Interviewer: A tryptophan sits beside a phenylalanine on a helix of our target, the ribonuclease VapC from Nitrospirota. The target's sequence is: MKIVLDASIAVKWFADEIHADAARRLLTDRYDLLAPELIYAEVANAFLKRWRRKEMSRESVDDAVTQFRRAPLKTAAAVGLLAAAWQIAARHDLSIYDALYVALASSQSCALVTADRKLFNALKDHARVVRLLWVEDVP

The starting minibinder, 69 residues with two helices, is: MSRGERRRRERRRRKRNKILFPIQKKLRAILDILEALIEATGGSNPAILELYRKVKILHFQVVLTMYIP

Predicted starting complex, target first:
Amino acid sequence: MKIVLDASIAVKWFADEIHADAARRLLTDRYDLLAPELIYAEVANAFLKRWRRKEMSRESVDDAVTQFRRAPLKTAAAVGLLAAAWQIAARHDLSIYDALYVALASSQSCALVTADRKLFNALKDHARVVRLLWVEDVP
Amino acid sequence: MSRGERRRRERRRRKRNKILFPIQKKLRAILDILEALIEATGGSNPAILELYRKVKILHFQVVLTMYIP
């Protein structure tokens, strides 16, 4: 089963926090994990913030960035998603960054899975645009 | 969490990782072989691609287990 996941999921793979076990359960051969290539920059930035806030040690964030590059993800280039992402962003008042995830999920006819409450709340009533799943609700 | 609980968690992690480190090394070696086979076949063998996917997921799960307390 194909799913698109975002940085909120991937960061939780390397953390001992709420929803982390649910995020790690997606790492099975039951799911084909998809994301825009943008996810690498977003995850790296999230680890940078955690280190700067003293929530993770330098050694932990260095390891997390190194290991995330090896994650079993299939990624899509932004150029191939851009036209759809642009229309989605303009029509639904989304950032282009969020719209890339929505565009990929739509193009692959699969759900977008998130642990980001703000994104989930922004999209939960837009079923015509994207199938949205909260990280704890993935079957 | 107390300092004593933190130290006990770290000792358990290190003990666990003595078991997991050889396992992750063997999985990495298998992935290296599968990558060479994919290159040699031009990515045309779906059975090799599926095996690579399964082993890659398993290797990543083992790595995450070693990383997280």

What kind of evidence do we have for how it meets that pair, Trp13 and Phe14, and their surroundings?

Designer: Every structure and binding outcome here is a computer prediction, not a measurement.

Interviewer: The binder's Ile57, on helix 2, rests against target Thr28, Asp29 and Pro72. Assume I57W is introduced. Is binding predicted to drop?

Designer: Yes, it's predicted to drop. The model finds no reliable placement for the binder, perhaps because tryptophan is too bulky for that space.

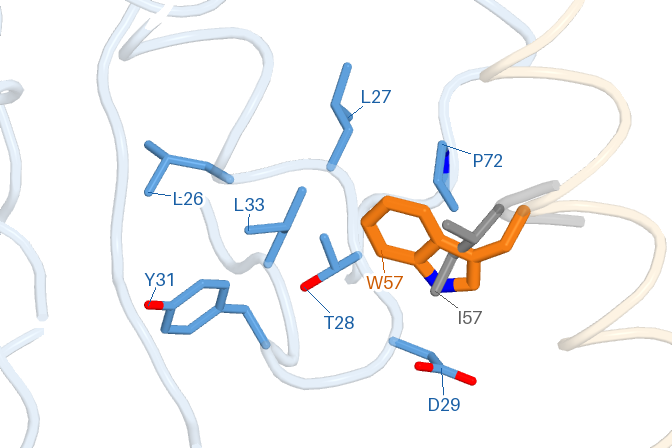
I57W near target Thr28, Asp29 and Pro72, with the old side chain gray, the new one orange and target residues blue. In every panel, a dashed line is a polar contact in that particular model; a bond that most other predictions lack is treated as absent in the text.

Interviewer: On the same helix, Phe60 touches target Trp13, Phe14, Leu27, Arg70, Ala71 and Pro72. Tell me whether F60H gains or loses affinity.

Designer: It loses predicted affinity, and the binding arrangement becomes uncertain. Histidine is probably too polar for this largely hydrophobic pocket.

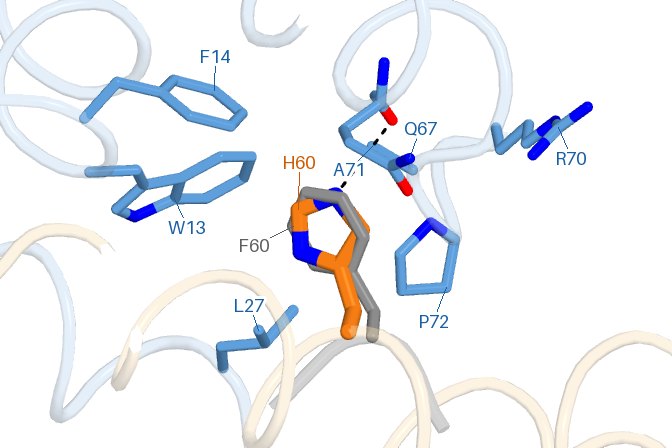
F60H among target Trp13, Phe14, Leu27 and Pro72.

Interviewer: Does F60L, replacing the same ring in that pocket, impair binding?

Designer: Yes, modelled binding is impaired, again without a dependable structure. Being hydrophobic is apparently not enough, and leucine may lack the reach or shape.

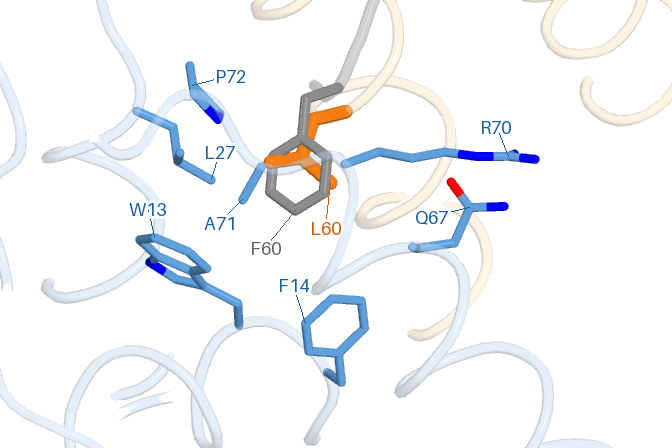
F60L among target Trp13, Phe14, Leu27 and Pro72.

Interviewer: Ile68, in the binder's tail loop, leans on target Arg24. Assume I68A is introduced. Is binding predicted to drop?

Designer: No, it's predicted to stay about level. Alanine only grazes Arg24, and binder Lys54 loses its salt bridge to target Asp29, so neither contact seems essential. The starting design remains the current lead.

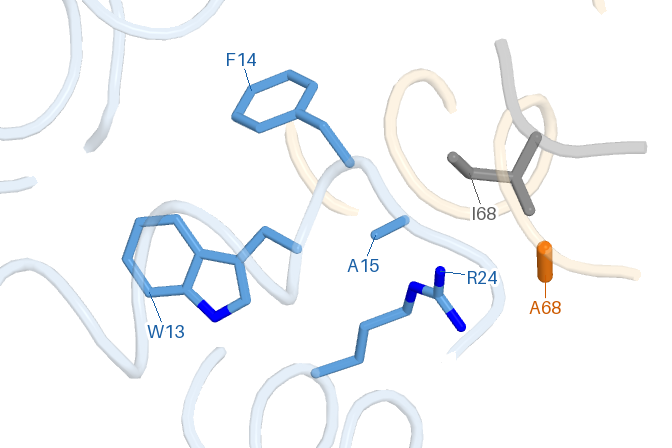
I68A near target Trp13, Phe14 and Arg24.

Interviewer: Arg9, on binder helix 1, forms a salt bridge with target Asp16. Tell me whether R9S gains or loses affinity.

Designer: Neither; predicted affinity is about the same, and the swap isn't kept. Serine makes no lasting contact, and the binder's Lys54 bridge goes too. Such charge pairs may add little where water competes for them.

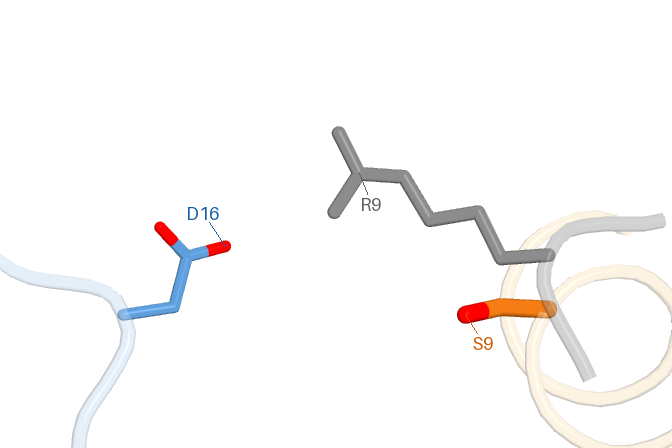
R9S shown with target Asp16.

Interviewer: Leu64, on binder helix 2, lies against target Trp13 and Phe14. Does L64V impair binding?

Designer: No, it greatly improves predicted binding, and this design becomes the current lead. Valine keeps both aromatic partners and adds target Arg24 and Leu27. The shorter side chain may let the helix settle more snugly.

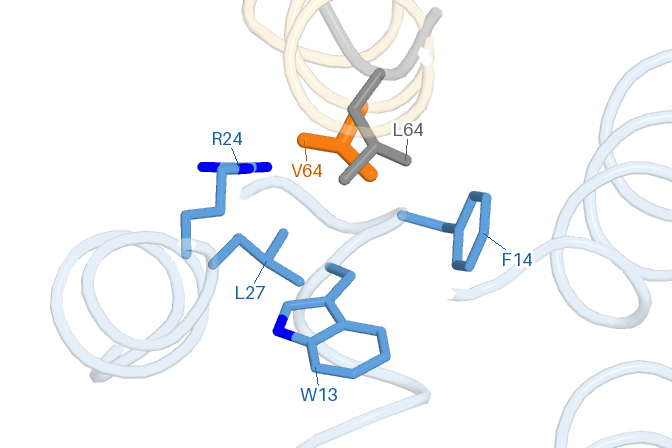
L64V beside target Trp13, Phe14, Arg24 and Leu27.

Interviewer: Binder Phe60 occupies its pocket, while neighbouring Gln61 touches target Leu27 and hydrogen-bonds to its backbone. Assume F60G and Q61K are introduced together. Is binding predicted to drop?

Designer: Yes, it's predicted to drop. The binder sits differently, with Gly60 just brushing target Arg24 and Lys61 finding no steady partner. An emptied pocket is a plausible cause, but the two swaps can't be separated.

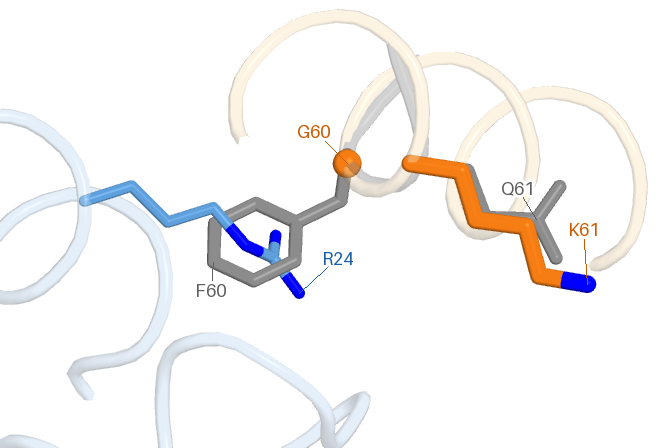
F60G and Q61K near target Arg24, with the old binder laid onto the new pose.

Interviewer: Tell me whether Q61M, replacing that glutamine against target Leu27, gains or loses affinity.

Designer: Neither; computed affinity hardly moves, so glutamine stays. Methionine still touches Leu27 but has no hydrogen bond, which suggests that the bond is dispensable.

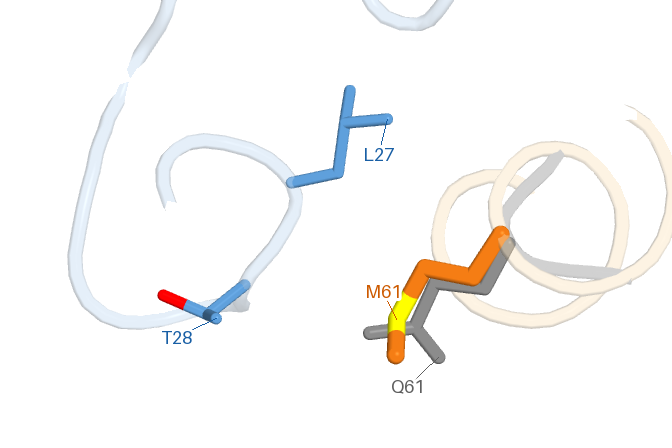
Q61M beside target Leu27 and Thr28.

Interviewer: Binder Arg28, on helix 1, sits near the like charge of target Arg70. Binder Arg53, on helix 2, bonds to the target backbone at Asp29 and Tyr31 and pairs with target Asp32. Does R28Y with R53A impair binding?

Designer: No, predicted binding is left about intact, and the current lead stands. Tyr28 rests on Arg70 and makes a backbone hydrogen bond with it, while Ala53 loses touch with the target. Binder Leu31 and Asp32 also engage Arg70, and binder Gln24 bonds to target Gln67. However, binder Phe60 lets go of Arg70, and binder Val64 leaves target Phe14. Gains and losses may cancel.

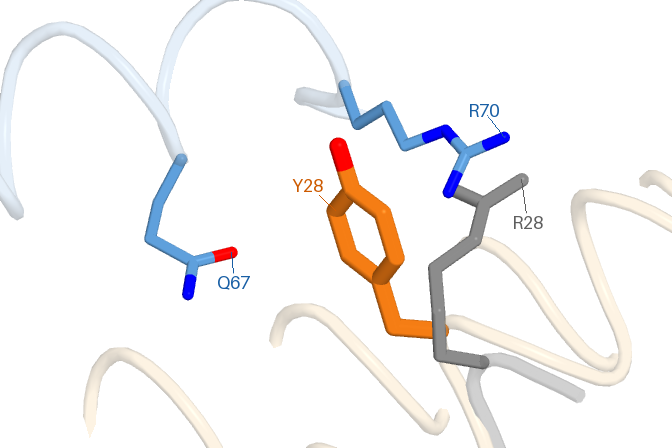
R28Y beside target Gln67 and Arg70.

Interviewer: In the current lead, Phe60 still spans the target pocket from Trp13 to Pro72. Assume F60M is introduced. Is binding predicted to drop?

Designer: No, it's predicted to rise, so F60M joins L64V in the current lead. Methionine touches target Phe14, Leu27, Ala71 and Pro72. Its long, flexible, nonpolar chain may fit where leucine and histidine don't, although those designs still have binder Leu64. Val64 again leaves Phe14, and binder Gln24, Leu31 and Asp32 gain the same contacts as in the previous design, so those alone don't explain the rise.

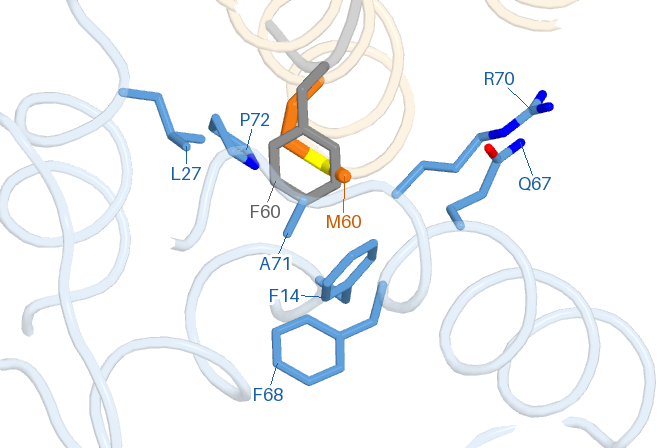
F60M among target Phe14, Leu27, Ala71 and Pro72.

Interviewer: On binder helix 2, Lys56 lies along target Arg70 and Pro72 and bonds to the Ala71 backbone. Binder Tyr67 touches target Phe14 and hydrogen-bonds to Asp63 and the backbone of Ser60 and Ala64. Tell me whether K56W with Y67Q gains or loses affinity.

Designer: It loses a great deal of predicted affinity. Trp56 spreads to target Trp13 and Leu27, while the binder's Gln67 only skims target Trp13, Phe14 and Ala15. Binder Ile57 and Met60 also give up some packing. Crowding by tryptophan, loss of the tyrosine, or both could be responsible.

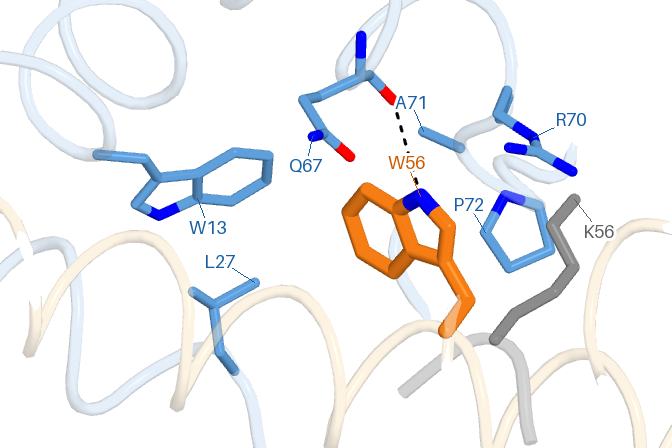
K56W among target Trp13, Leu27, Arg70 and Pro72.

Interviewer: Does Y67M alone, replacing that hydrogen-bonded tyrosine beside target Phe14, impair binding?

Designer: Yes, modelled binding is impaired. Methionine still touches Phe14, but the tyrosine's hydrogen bonds disappear, as do polar contacts from binder Gln24, Arg53 and Lys56. Packing alone seems insufficient here.

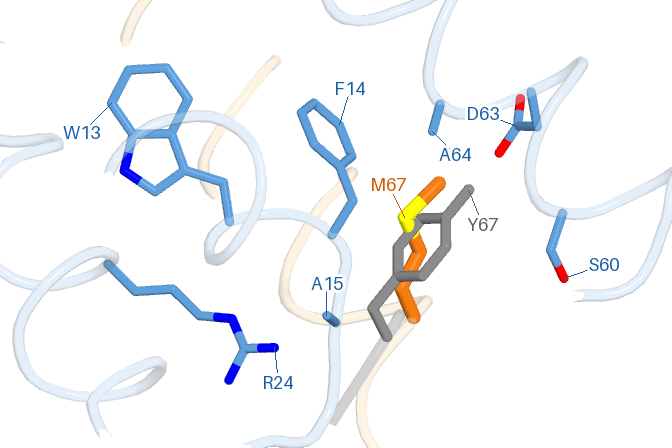
Y67M near target Phe14, Ser60, Asp63 and Ala64.

Interviewer: Binder Leu31, on helix 1, rests on target Arg70, and Tyr67 has those same partners. Assume L31F and Y67W are introduced. Is binding predicted to drop?

Designer: Yes, it's predicted to drop. Phe31 still meets Arg70, but binder Asp32 and Glu35 lose their salt bridges to it. Trp67 touches target Phe14, Met56, Ser60 and Ala64 without tyrosine's hydrogen bonds. Either swap may be trading useful polar contacts for bulk.

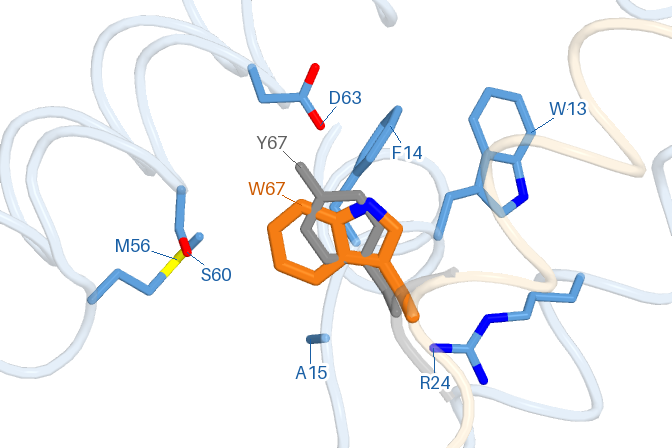
Y67W near target Phe14, Met56, Ser60 and Asp63.

Interviewer: Binder Lys56 runs along target Arg70 to Pro72, and binder Ile57 covers target Thr28, Asp29 and Pro72. Tell me whether K56H with I57L gains or loses affinity.

Designer: It loses computed affinity. His56 keeps Pro72 but bonds to the backbone of Arg70 instead of Ala71, and Leu57 trades Pro72 for target Leu27. Binder Gln24, Leu31 and Asp32 lose their contacts, so the pair may unsettle helix 1, though neither swap can be singled out.

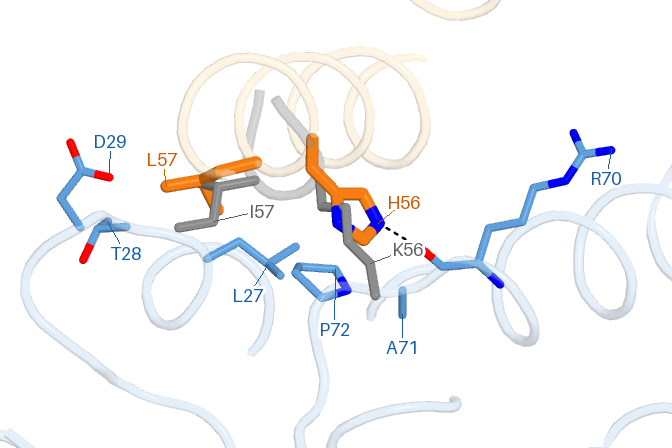
I57L and K56H near target Leu27, Asp29, Arg70 and Pro72.

Interviewer: Binder Val64 nestles against target Trp13, Arg24 and Leu27. Does V64D impair binding?

Designer: Yes, predicted binding is severely impaired, and no trustworthy arrangement emerges. Burying a charge against tryptophan and leucine probably costs more than the nearby arginine can repay.

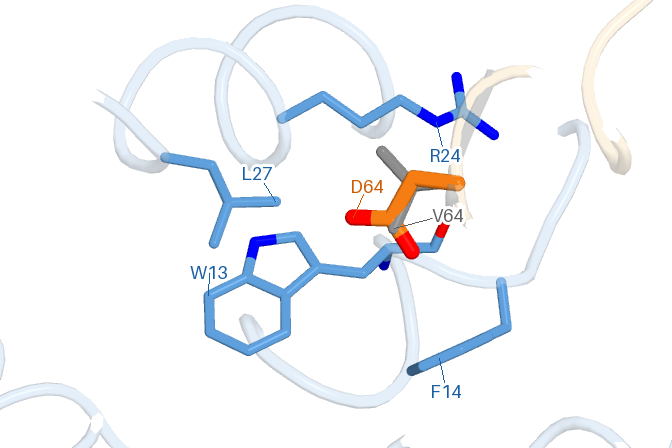
V64D laid onto the earlier design's pose, beside target Trp13, Phe14, Arg24 and Leu27.

Interviewer: Binder Ile68 still leans on target Arg24. Assume I68A is introduced, now alongside Met60 and Val64. Is binding predicted to drop?

Designer: No, it's predicted to stay about level, and isoleucine is retained. Alanine scarcely reaches Arg24, the binder's Lys54 bridge goes, and binder Tyr67 loses its bond to target Ala64. A large side chain at position 68 seems optional in both backgrounds.

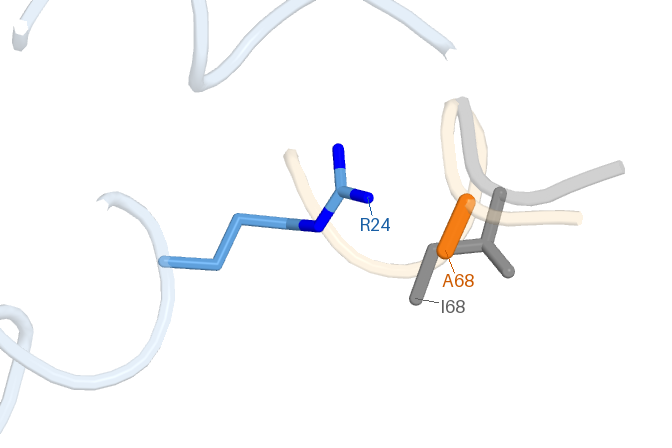
I68A beside target Arg24.

Interviewer: Binder Lys56 lies on target Arg70 and Pro72 and bonds to Ala71. Tell me whether K56Y by itself gains or loses affinity.

Designer: Its predicted affinity falls sharply, with no reliable structure to inspect. Every design with a ring here fares worse, which suggests that slender lysine suits this target loop, though only this swap isolates the position.

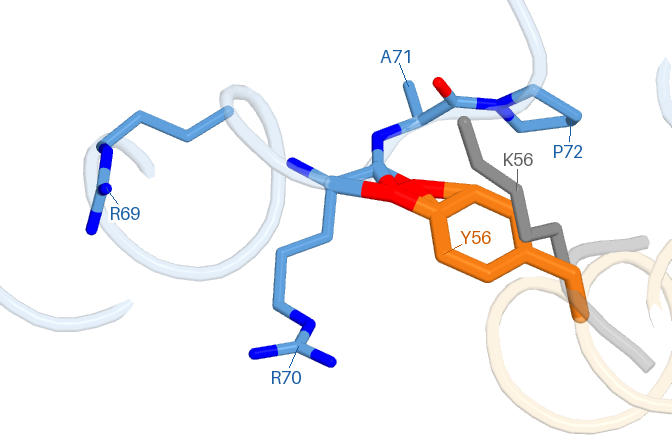
K56Y near target Arg69, Arg70, Ala71 and Pro72.

Interviewer: Binder Arg28 makes a backbone hydrogen bond with target Arg70 despite their like charges, and Pro69, at the binder's tip, touches target Asp16. Does R28S with P69A impair binding?

Designer: No, it improves predicted binding, and both swaps enter the current lead. Ser28 keeps the backbone bond and adds a further hydrogen bond to Arg70. Ala69 still touches Asp16, while binder Gln24 loses its bond to target Gln67. Relief of charge repulsion is plausible, but P69A may contribute too.

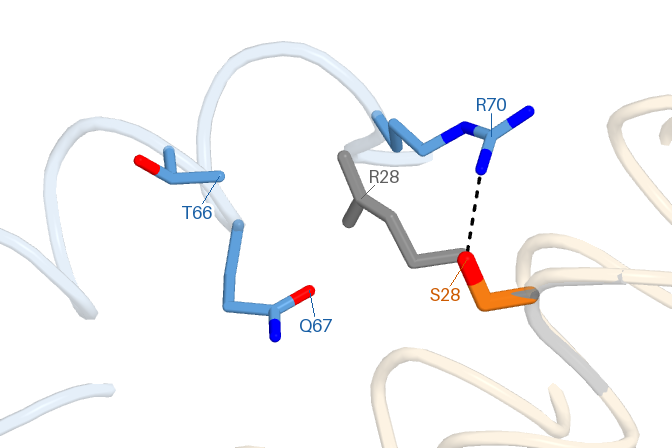
R28S near target Thr66, Gln67 and Arg70.

Interviewer: Which design ranks best overall?

Designer: The one carrying R28S, F60M, L64V and P69A, which is predicted to bind far better than the start. Its sequence is: MSRGERRRRERRRRKRNKILFPIQKKLSAILDILEALIEATGGSNPAILELYRKVKILHMQVVVTMYIA

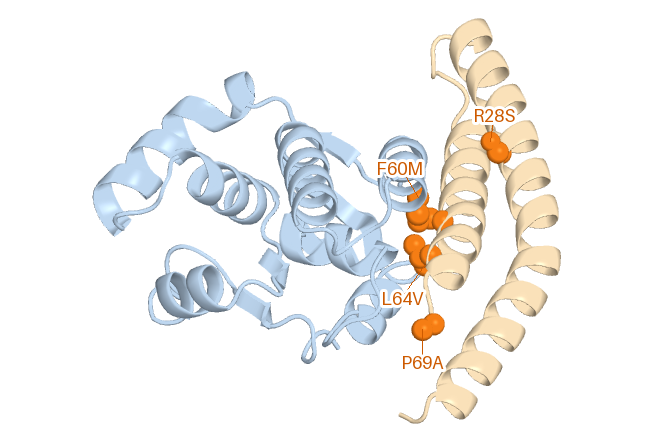
The final complex, with the target pale blue, the binder pale orange and side chains that differ from the start as orange spheres.

Interviewer: So what does this target want from a binder?

Designer: The predictions favor closely fitted nonpolar side chains on helix 2, facing target Trp13, Phe14, Leu27 and Pro72. That means compact valine at binder position 64, flexible methionine at 60 and isoleucine at 57. On either side, they favor residues that both pack and hydrogen-bond, lysine at 56 and tyrosine at 67. Around target Arg70, the best design offers serine at 28, leucine at 31 and acids at 32 and 35, though their separate contributions are unresolved.

Binder positions 9, 61 and 68 look more tolerant. The predictions argue against a negative charge at 64, rings at 56 or 57, histidine or leucine at 60, and giving up the tyrosine at 67.